Scientist: The target is the DUF3850 domain-containing protein from Desulfobacterales bacterium.

Target sequence: MKPGFHELKTWPEFFNDVWSGDKTFELRPDYDKRFKAGDLLKFKEWTKAGGYTGREITATVTFVMTRSLGMEAGWIIMSLSHFFLKPKDVDGWDED

Starting minibinder sequence: SIFEAVIEEMVSTVPSEALRQELIRDGLEMLAGADDRLLELLRAAAANPGDEELERRAQRFFDKMMKAFSRLYRRKVREN

Predicted complex (target, then binder):
């Protein structure tokens, strides 16, 4: 069975919380992606003014909570693990 | 409760039952009323599908509550 892979446009405020380790749960509408445990998420930091910043975080979905908690249909909460942080190009590093 | 389920999942890897129960109790006290507020925000977003601002507001509130609990969690685990 192959895990799903989802790229998520992510406002800087939420992105920074995942980056810092303060945020390990993600609340999102799931109208069409059908997130499940074992899936990989790529959070792509995005701003309205500048678009994608180049910072990315990959994480594994460890658990999905759905409407059984009284949430409106289509909203889910996911727990995350195995974070991999990709900074934007590191100028001094890449110049080698 | 939404936040109770999230807290229970977060603390499920803590081996001490006493610490787990302390975290659950303290987390629910810290987040009193948060379920009702989140449900209000989700209802507003569901009434206006695709409204990115309403979605962001629900996400922001959820993130704020989880950040508060995460700080409590880290402090108590570090102390034990």
């Amino acid at each position: 069975m192959k895990p799903g892979f989802h790229e998520l446009k992510t406002w800087p405020e939420f992105f920074n919380d995942v980056w810092s380790g303060d945020k390990t749960f993600e609340l999102r509408p799931d109208y069409d992606k059908r997130f499940k445990a074992g899936d990989l998420l790529k959070f792509k930091e995005w701003t309205k003014a500048g678009g994608y910043t180049g910072r990315e975080i990959t994480a594994t979905v460890t658990f999905v909570m759905t409407r059984s908690l009284g949430m409106e249909a289509g909203w889910i909460i996911m727990s995350l693990s195995h974070f991999f942080l990709k900074p934007k190009d590191v100028d001094g590093w890449d110049e080698d | 409760s939404i936040f109770e389920a999230v807290i229970e999942e977060m603390v499920s890897t803590v081996p001490s039952e006493a610490l787990r129960q302390e975290l659950i109790r303290d987390g629910l006290e810290m987040l009193a009323g948060a379920d009702d507020r989140l449900l209000e925000l989700l209802r507003a977003a569901a009434a206006n599908p695709g409204d990115e601002e309403l979605e962001r507001r629900a996400q922001r509130f959820f993130d704020k509550m989880m950040k508060a609990f995460s700080r409590l969690y880290r402090r108590k685990v570090r102390e034990n």

Colleague: All the structures here are computer models, and every effect on binding is predicted from them rather than measured.

Scientist: What does Arg60Trp do in the binder's fourth helix?

Colleague: Predicted affinity is essentially unchanged, so the starting design remains the running best. Arginine forms a salt bridge with target Glu13 and rests against target Phe14. Tryptophan keeps the Phe14 contact and hydrogen bonds to Glu13, which may compensate for the lost charge pair.

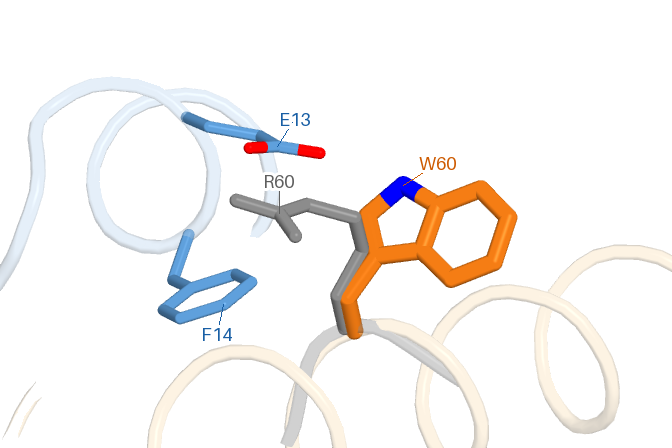
Arg60Trp, with the old side chain in gray, the new one in orange, and target Glu13 and Phe14 in blue. Only one of the repeated predictions is pictured each time, with dashes for its possible hydrogen bonds; the text counts only contacts that most of the models share.

Scientist: And Arg56Asn, one turn back along that helix?

Colleague: The predicted effect is neutral, and the mutation is not kept. Arginine lies against target Trp11 and Phe14 and pairs with Glu13, whereas the shorter asparagine only grazes Trp11. Those arginine contacts look substantial but apparently contribute little on balance.

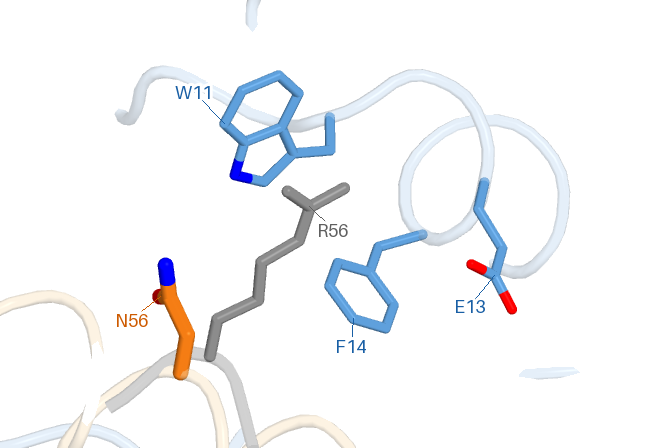
Arg56Asn beside target Trp11, Glu13 and Phe14.

Scientist: How does Gln59Tyr/Arg74His fare, with both mutations in helix 4?

Colleague: It underperforms in silico and is dropped. Binder Gln59 touches target Phe14 and hydrogen bonds to the backbone of target Leu27. Tyrosine contacts both residues and target Trp75, but lacks that bond. Histidine at 74 gives up a salt bridge to target Asp22, and binder Glu55 loses contact with Trp75. Any of these losses could be responsible.

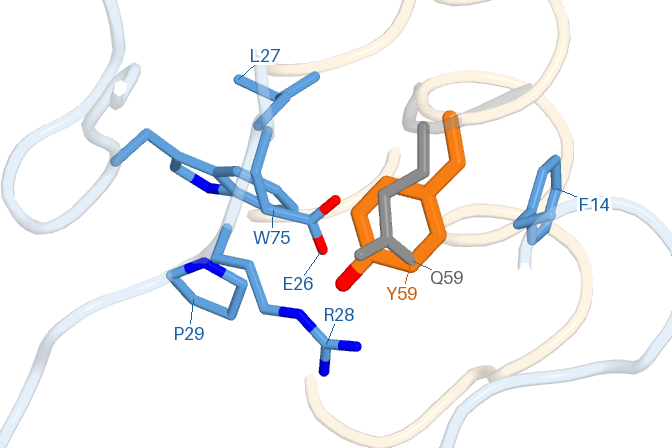
Gln59Tyr among target residues including Phe14, Leu27 and Trp75.

Scientist: What about Val6Leu/Arg71His?

Colleague: Predicted affinity increases, and this variant becomes the running best. In helix 1, leucine meets the same hydrophobic target residues as valine: Phe25, Met65 and Ile77. In helix 4, Arg71 has no stable target contact, and histidine just brushes target Asp22. The larger leucine may fill the hydrophobic patch better, though the two mutations are not tested separately.

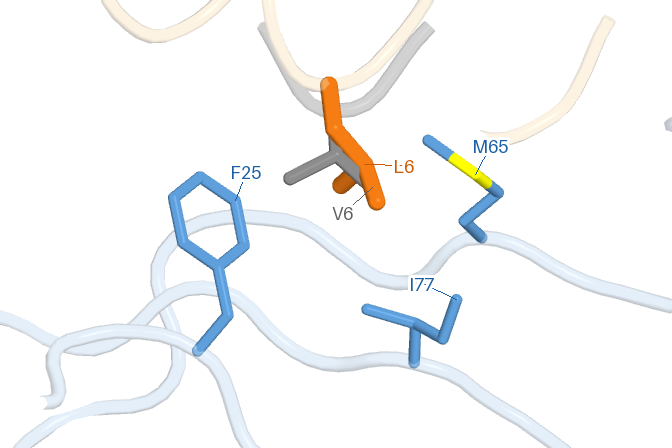
Val6Leu against target Phe25, Met65 and Ile77.

Scientist: What happens with Ser70Asn in helix 4?

Colleague: The calculation shows no real preference, so serine stays. It has no lasting contact with the target, while asparagine hydrogen bonds to the backbone of target Asp22. Binder Asp63 also gains contact with target Phe14. A new hydrogen bond often just replaces one to water, which may be the case here.

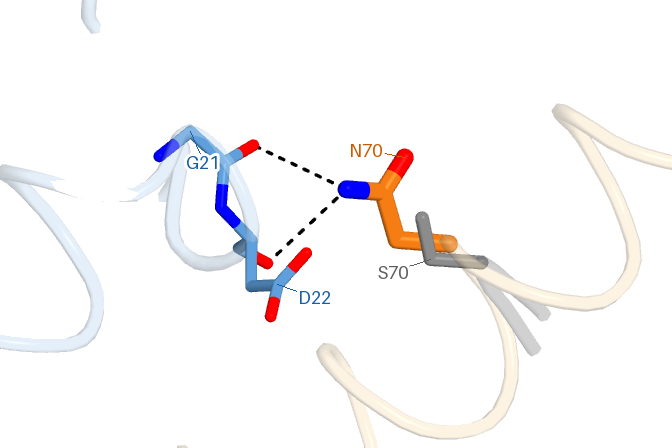
Ser70Asn near target Gly21 and Asp22.

Scientist: And Arg60Ile/Lys67Arg on the same helix?

Colleague: The pair is expected to reduce affinity and is not kept. Isoleucine retains the contact with target Phe14 but cannot pair with Glu13. Arginine at 67 preserves the salt bridge to target Asp17, without lysine's packing against Asp17 and Asp22. Since the tolerated tryptophan at 60 still bonds to Glu13, losing that polar link may matter, but so may the change at 67.

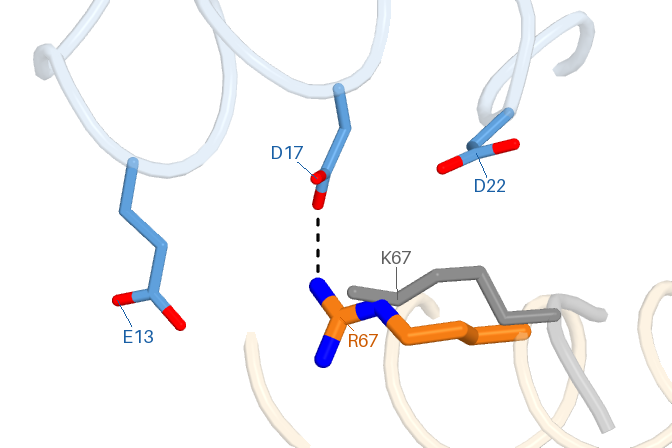
Lys67Arg with target Glu13, Asp17 and Asp22.

Scientist: In helix 3, what does Leu39Lys/Ala46Asn do?

Colleague: The predicted effect is positive, and both mutations join the running best. Binder Ala46 only skims target Tyr31 and Glu72, whereas asparagine hydrogen bonds to target Tyr31, Trp75 and the backbone of Ala73. Lysine at 39 trades leucine's packing against target Met71 for glancing contacts with Gly70 and Glu72. Elsewhere, binder Ile2 replaces Ala5 against target Met65, and binder Arg74 loses its salt bridge. Asparagine's amide, which can both donate and accept hydrogen bonds, is the likelier contributor, but this variant does not isolate it.

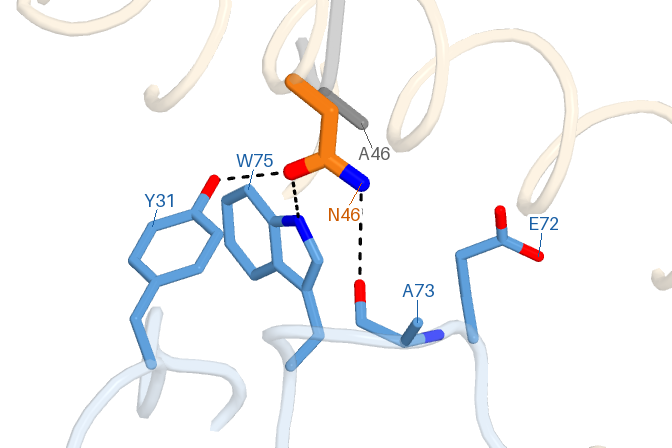
Ala46Asn with target Tyr31, Glu72, Ala73 and Trp75.

Scientist: How about Leu42Phe, between those two positions?

Colleague: It performs about equally in silico, so leucine remains. Both side chains sit against target Leu27, Glu72 and Trp75. Binder Ala58 gains contact with Trp75, while binder Arg43 loses its packing against Glu72. The site seems to accept a nonpolar ring without rewarding it.

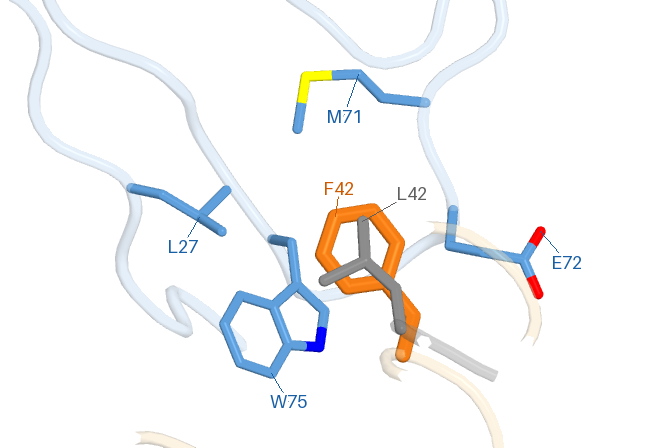
Leu42Phe among target Leu27, Met71, Glu72 and Trp75.

Scientist: What does Ser1Asp do at the binder's N-terminus?

Colleague: Predicted affinity decreases, and serine is retained. Neither residue makes a stable contact with the target from this loop position, so the contacts do not explain the result.

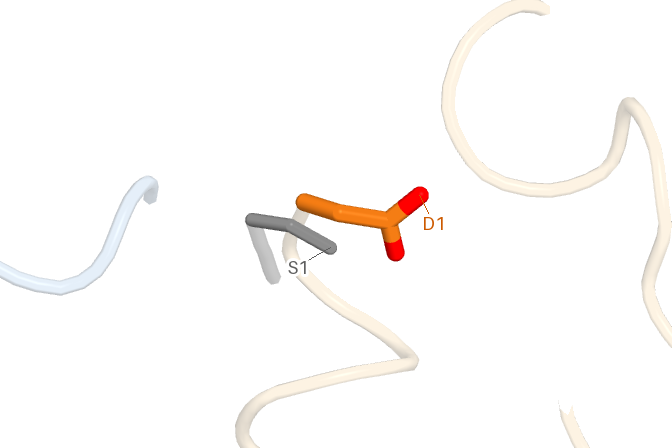
Ser1Asp, with no target residue close enough to be drawn.

Scientist: And Leu42Tyr/Glu55Asp, across helices 3 and 4?

Colleague: That variant is strongly disfavored by the calculation and is discarded. Tyrosine adds a hydrogen bond to the backbone of target Glu72 but leaves target Leu27. Binder Glu55 lies against target Pro29 and Trp75, while the shorter aspartate hardly reaches Trp75. Binder Asn46 and Gln59 also lose their bonds to the target backbone. The disturbance spreads beyond the mutated sites, and this pair alone cannot show which mutation causes it.

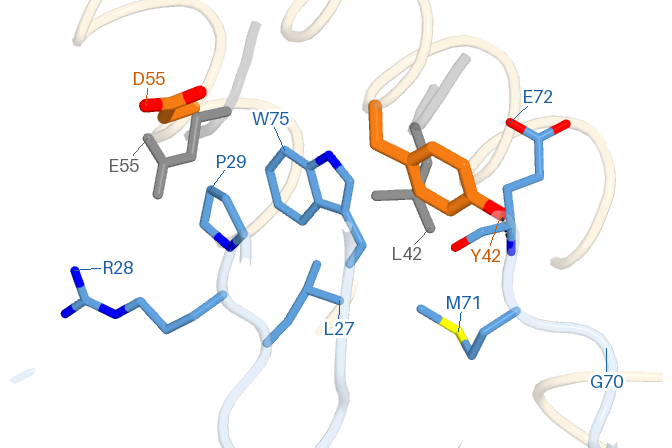
Leu42Tyr/Glu55Asp with target residues including Leu27, Pro29, Glu72 and Trp75.

Scientist: What is the result for Asn46Val/Gln59Met?

Colleague: The predicted effect is negative, so neither is carried forward. Valine touches target Glu72 but cannot make asparagine's hydrogen bonds to Tyr31, Trp75 and Ala73. Methionine stays against target Phe14 but loses the bond to the Leu27 backbone. Each swaps an amide for a nonpolar group, plausibly leaving polar target atoms without partners, though their shares of the loss are unknown.

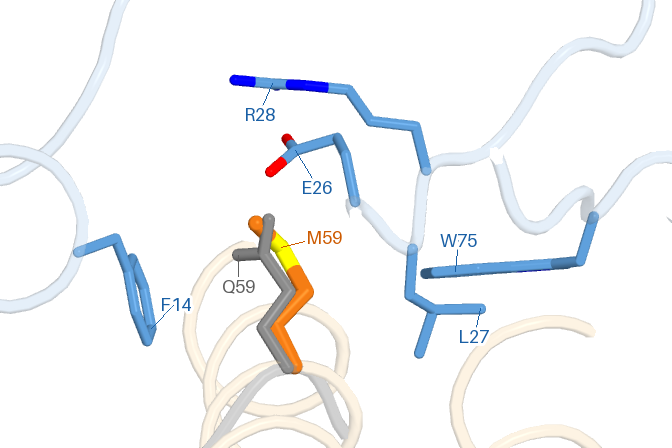
Gln59Met near target residues including Phe14, Leu27 and Trp75.

Scientist: What about Ala45Arg in helix 3?

Colleague: Predicted affinity holds steady, and alanine stays. Both residues contact target Trp75, and arginine's extra length and charge find no new partner on the target.

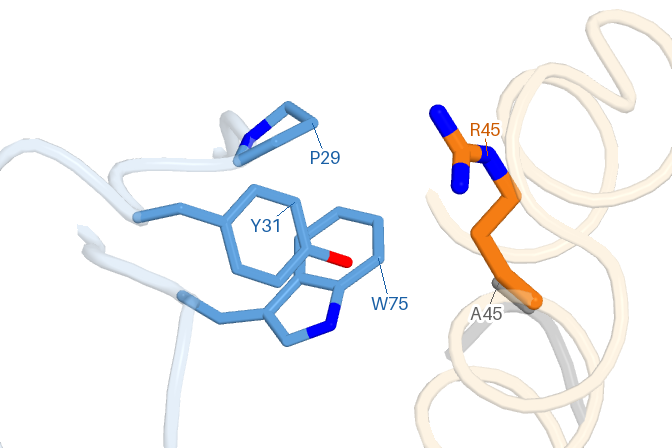
Ala45Arg beside target Pro29, Tyr31 and Trp75.

Scientist: How does Leu6Ala/Ala58Ser compare?

Colleague: It underperforms the running best in silico and is set aside. Leucine covers target Phe25, Met65 and Ile77, whereas alanine only grazes the first two. At 58 in helix 4, alanine and serine alike make marginal contact with target Leu27. Binder Ile2 loses Met65 and binder Leu42 loses Leu27, although Arg74 regains its salt bridge. An underfilled hydrophobic patch is the likelier cause, but serine could contribute.

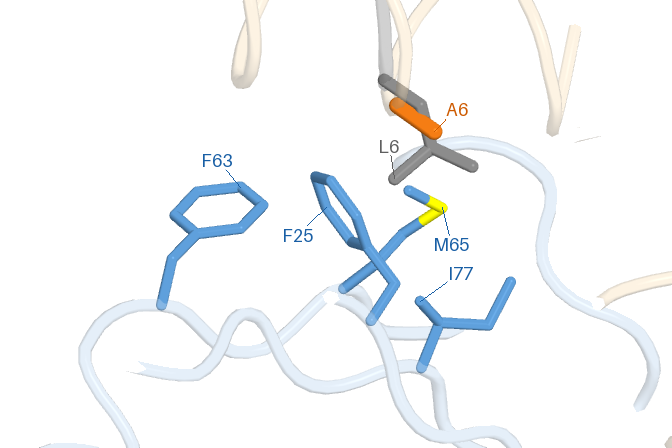
Leu6Ala with target Phe25, Phe63, Met65 and Ile77.

Scientist: And Arg43Ser in helix 3?

Colleague: No appreciable change is predicted, so the running best stands. Arginine lies along target Glu72 and forms a salt bridge with it, while serine scarcely reaches it. Like the one at binder position 56, this charge pair appears dispensable, perhaps because water solvates the separated charges about as well.

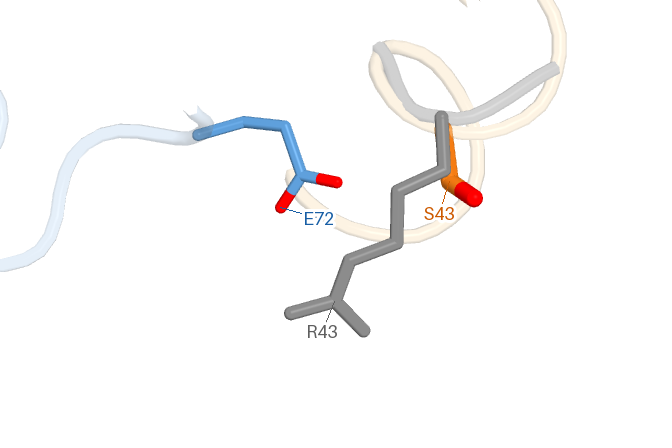
Arg43Ser next to target Glu72.

Scientist: What does Asn46Phe do?

Colleague: The calculation disfavors it, and asparagine stays. Phenylalanine rests against target Tyr31 but forfeits the hydrogen bonds to Tyr31, Trp75 and the Ala73 backbone. Here position 46 changes alone, and the result agrees with the alanine and valine variants: this site seems to prefer hydrogen bonding to nonpolar contact.

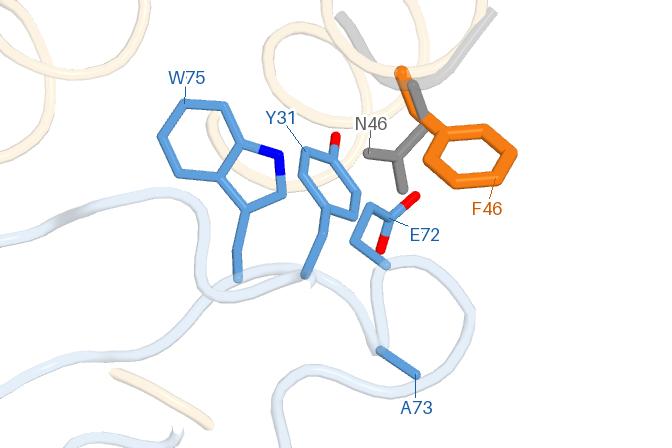
Asn46Phe with target Tyr31, Glu72, Ala73 and Trp75.

Scientist: What about Asp63Met in helix 4?

Colleague: It is expected to reduce affinity and is not adopted. Binder Asp63 forms a salt bridge with target Lys23 but also sits near the like charge of target Asp17. Methionine removes that repulsion and touches target Phe14, Asp17 and Lys23, while binder Ile2 and Arg74 gain contacts too. The Lys23 salt bridge apparently outweighs all of that.

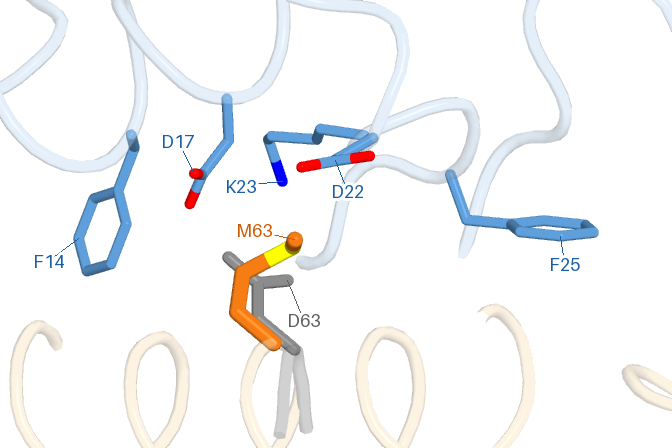
Asp63Met among target residues including Phe14, Asp17 and Lys23.

Scientist: How does Leu6Tyr fare in helix 1?

Colleague: It outperforms leucine in silico, giving a new running best. Tyrosine keeps the contacts with target Phe25, Met65 and Ile77, extends to Phe63 and hydrogen bonds to Ser79. Binder Ala5 regains target Met65, and binder Asp63 gains contact with Phe25 as binder Met10 loses it. The ring probably covers the hydrophobic patch more fully while its hydroxyl finds a polar partner.

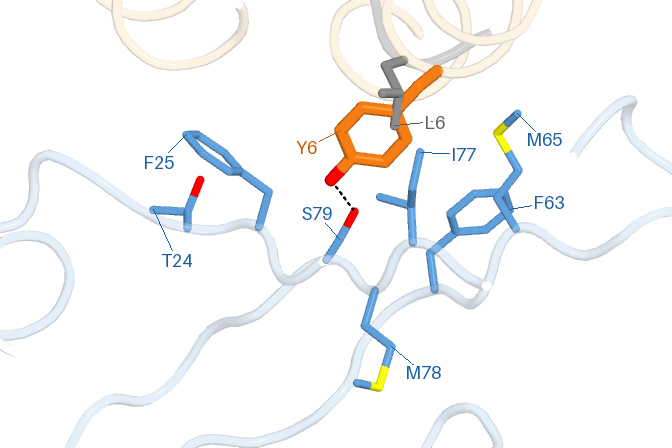
Leu6Tyr with target residues including Phe25, Phe63, Met65, Ile77 and Ser79.

Scientist: What happens with Glu55Asp on its own?

Colleague: Predicted affinity decreases sharply, so glutamate is kept. Aspartate has the same charge but is one methylene shorter, and it touches target Trp75 without reaching Pro29. Binder Ile2 also loses target Met65, and binder Leu42 loses target Leu27. Reach seems to be what matters, though the contact changes look modest for so large an effect. This mutation could account for much of the loss with Leu42Tyr/Glu55Asp.

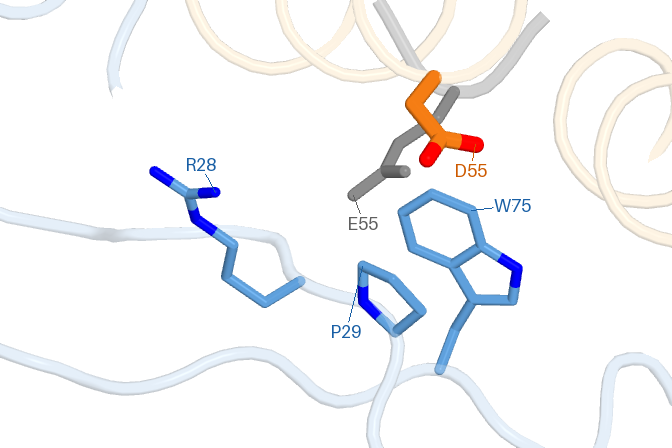
Glu55Asp beside target Arg28, Pro29 and Trp75.

Scientist: And Ile2Phe/Asp63Lys?

Colleague: The predicted effect is strongly negative, and the pair is rejected. In helix 1, phenylalanine keeps isoleucine's contact with target Met71 but exchanges Met65 for Ile77. Lysine forms a salt bridge with target Asp17 in place of aspartate's with Lys23. Meanwhile, binder Tyr6 loses target Phe63, Ile77 and its bond to Ser79. Phenylalanine may crowd the tyrosine, and losing the Lys23 pairing may add to the cost, but the effects cannot be separated.

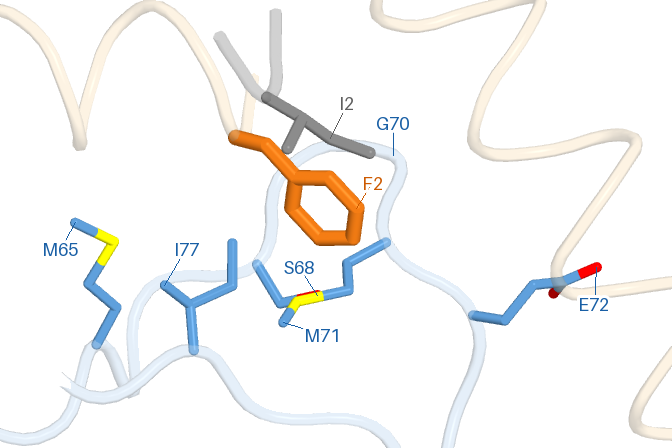
Ile2Phe near target residues including Met65, Met71 and Ile77.

Scientist: Which design is best overall?

Colleague: The one carrying Val6Tyr/Leu39Lys/Ala46Asn/Arg71His. It far outperforms the starting design in silico, and its interface is predicted with confidence.

Final sequence: SIFEAYIEEMVSTVPSEALRQELIRDGLEMLAGADDRLKELLRAANANPGDEELERRAQRFFDKMMKAFSHLYRRKVREN

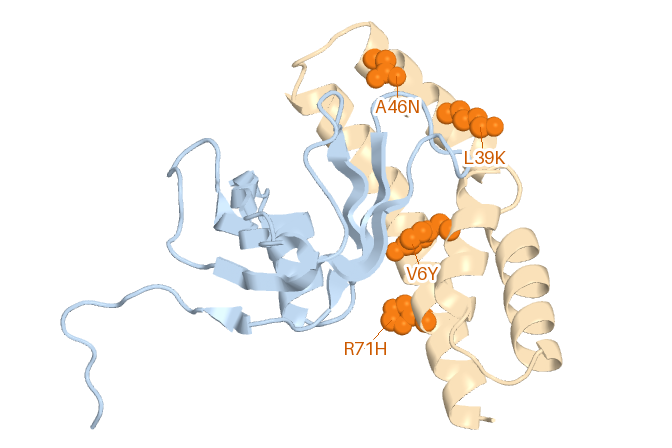
The whole final complex, with the target in pale blue, the binder in pale orange and the side chains that differ from the start as orange spheres.

Scientist: So what does this target want from a binder?

Colleague: The predictions favor a large side chain at binder position 6 to cover target Phe25, Phe63, Met65 and Ile77. Tyrosine, which also bonds to Ser79, is the best of those tried. At 46 they favor asparagine, with hydrogen bonds to target Tyr31, Trp75 and the Ala73 backbone. At 55 they favor glutamate, long enough to meet target Pro29 as well as Trp75, and at 63 an aspartate paired with target Lys23. Glutamine at 59, bonded to the backbone of target Leu27, also looks worth keeping, although that evidence comes only from paired mutations. Binder Lys39 and His71 are carried along without separate evidence of benefit.

The calculation is largely indifferent to removing the salt bridge at binder position 43 or 56, or to placing phenylalanine at 42, arginine at 45, tryptophan at 60 or asparagine at 70. It argues against shortening Glu55 above all, and also against nonpolar replacements at 46 or 63 and aspartate at 1. Less certainly, since they appear only in pairs, the predictions also discourage alanine at 6, phenylalanine at 2, isoleucine at 60 and lysine at 63.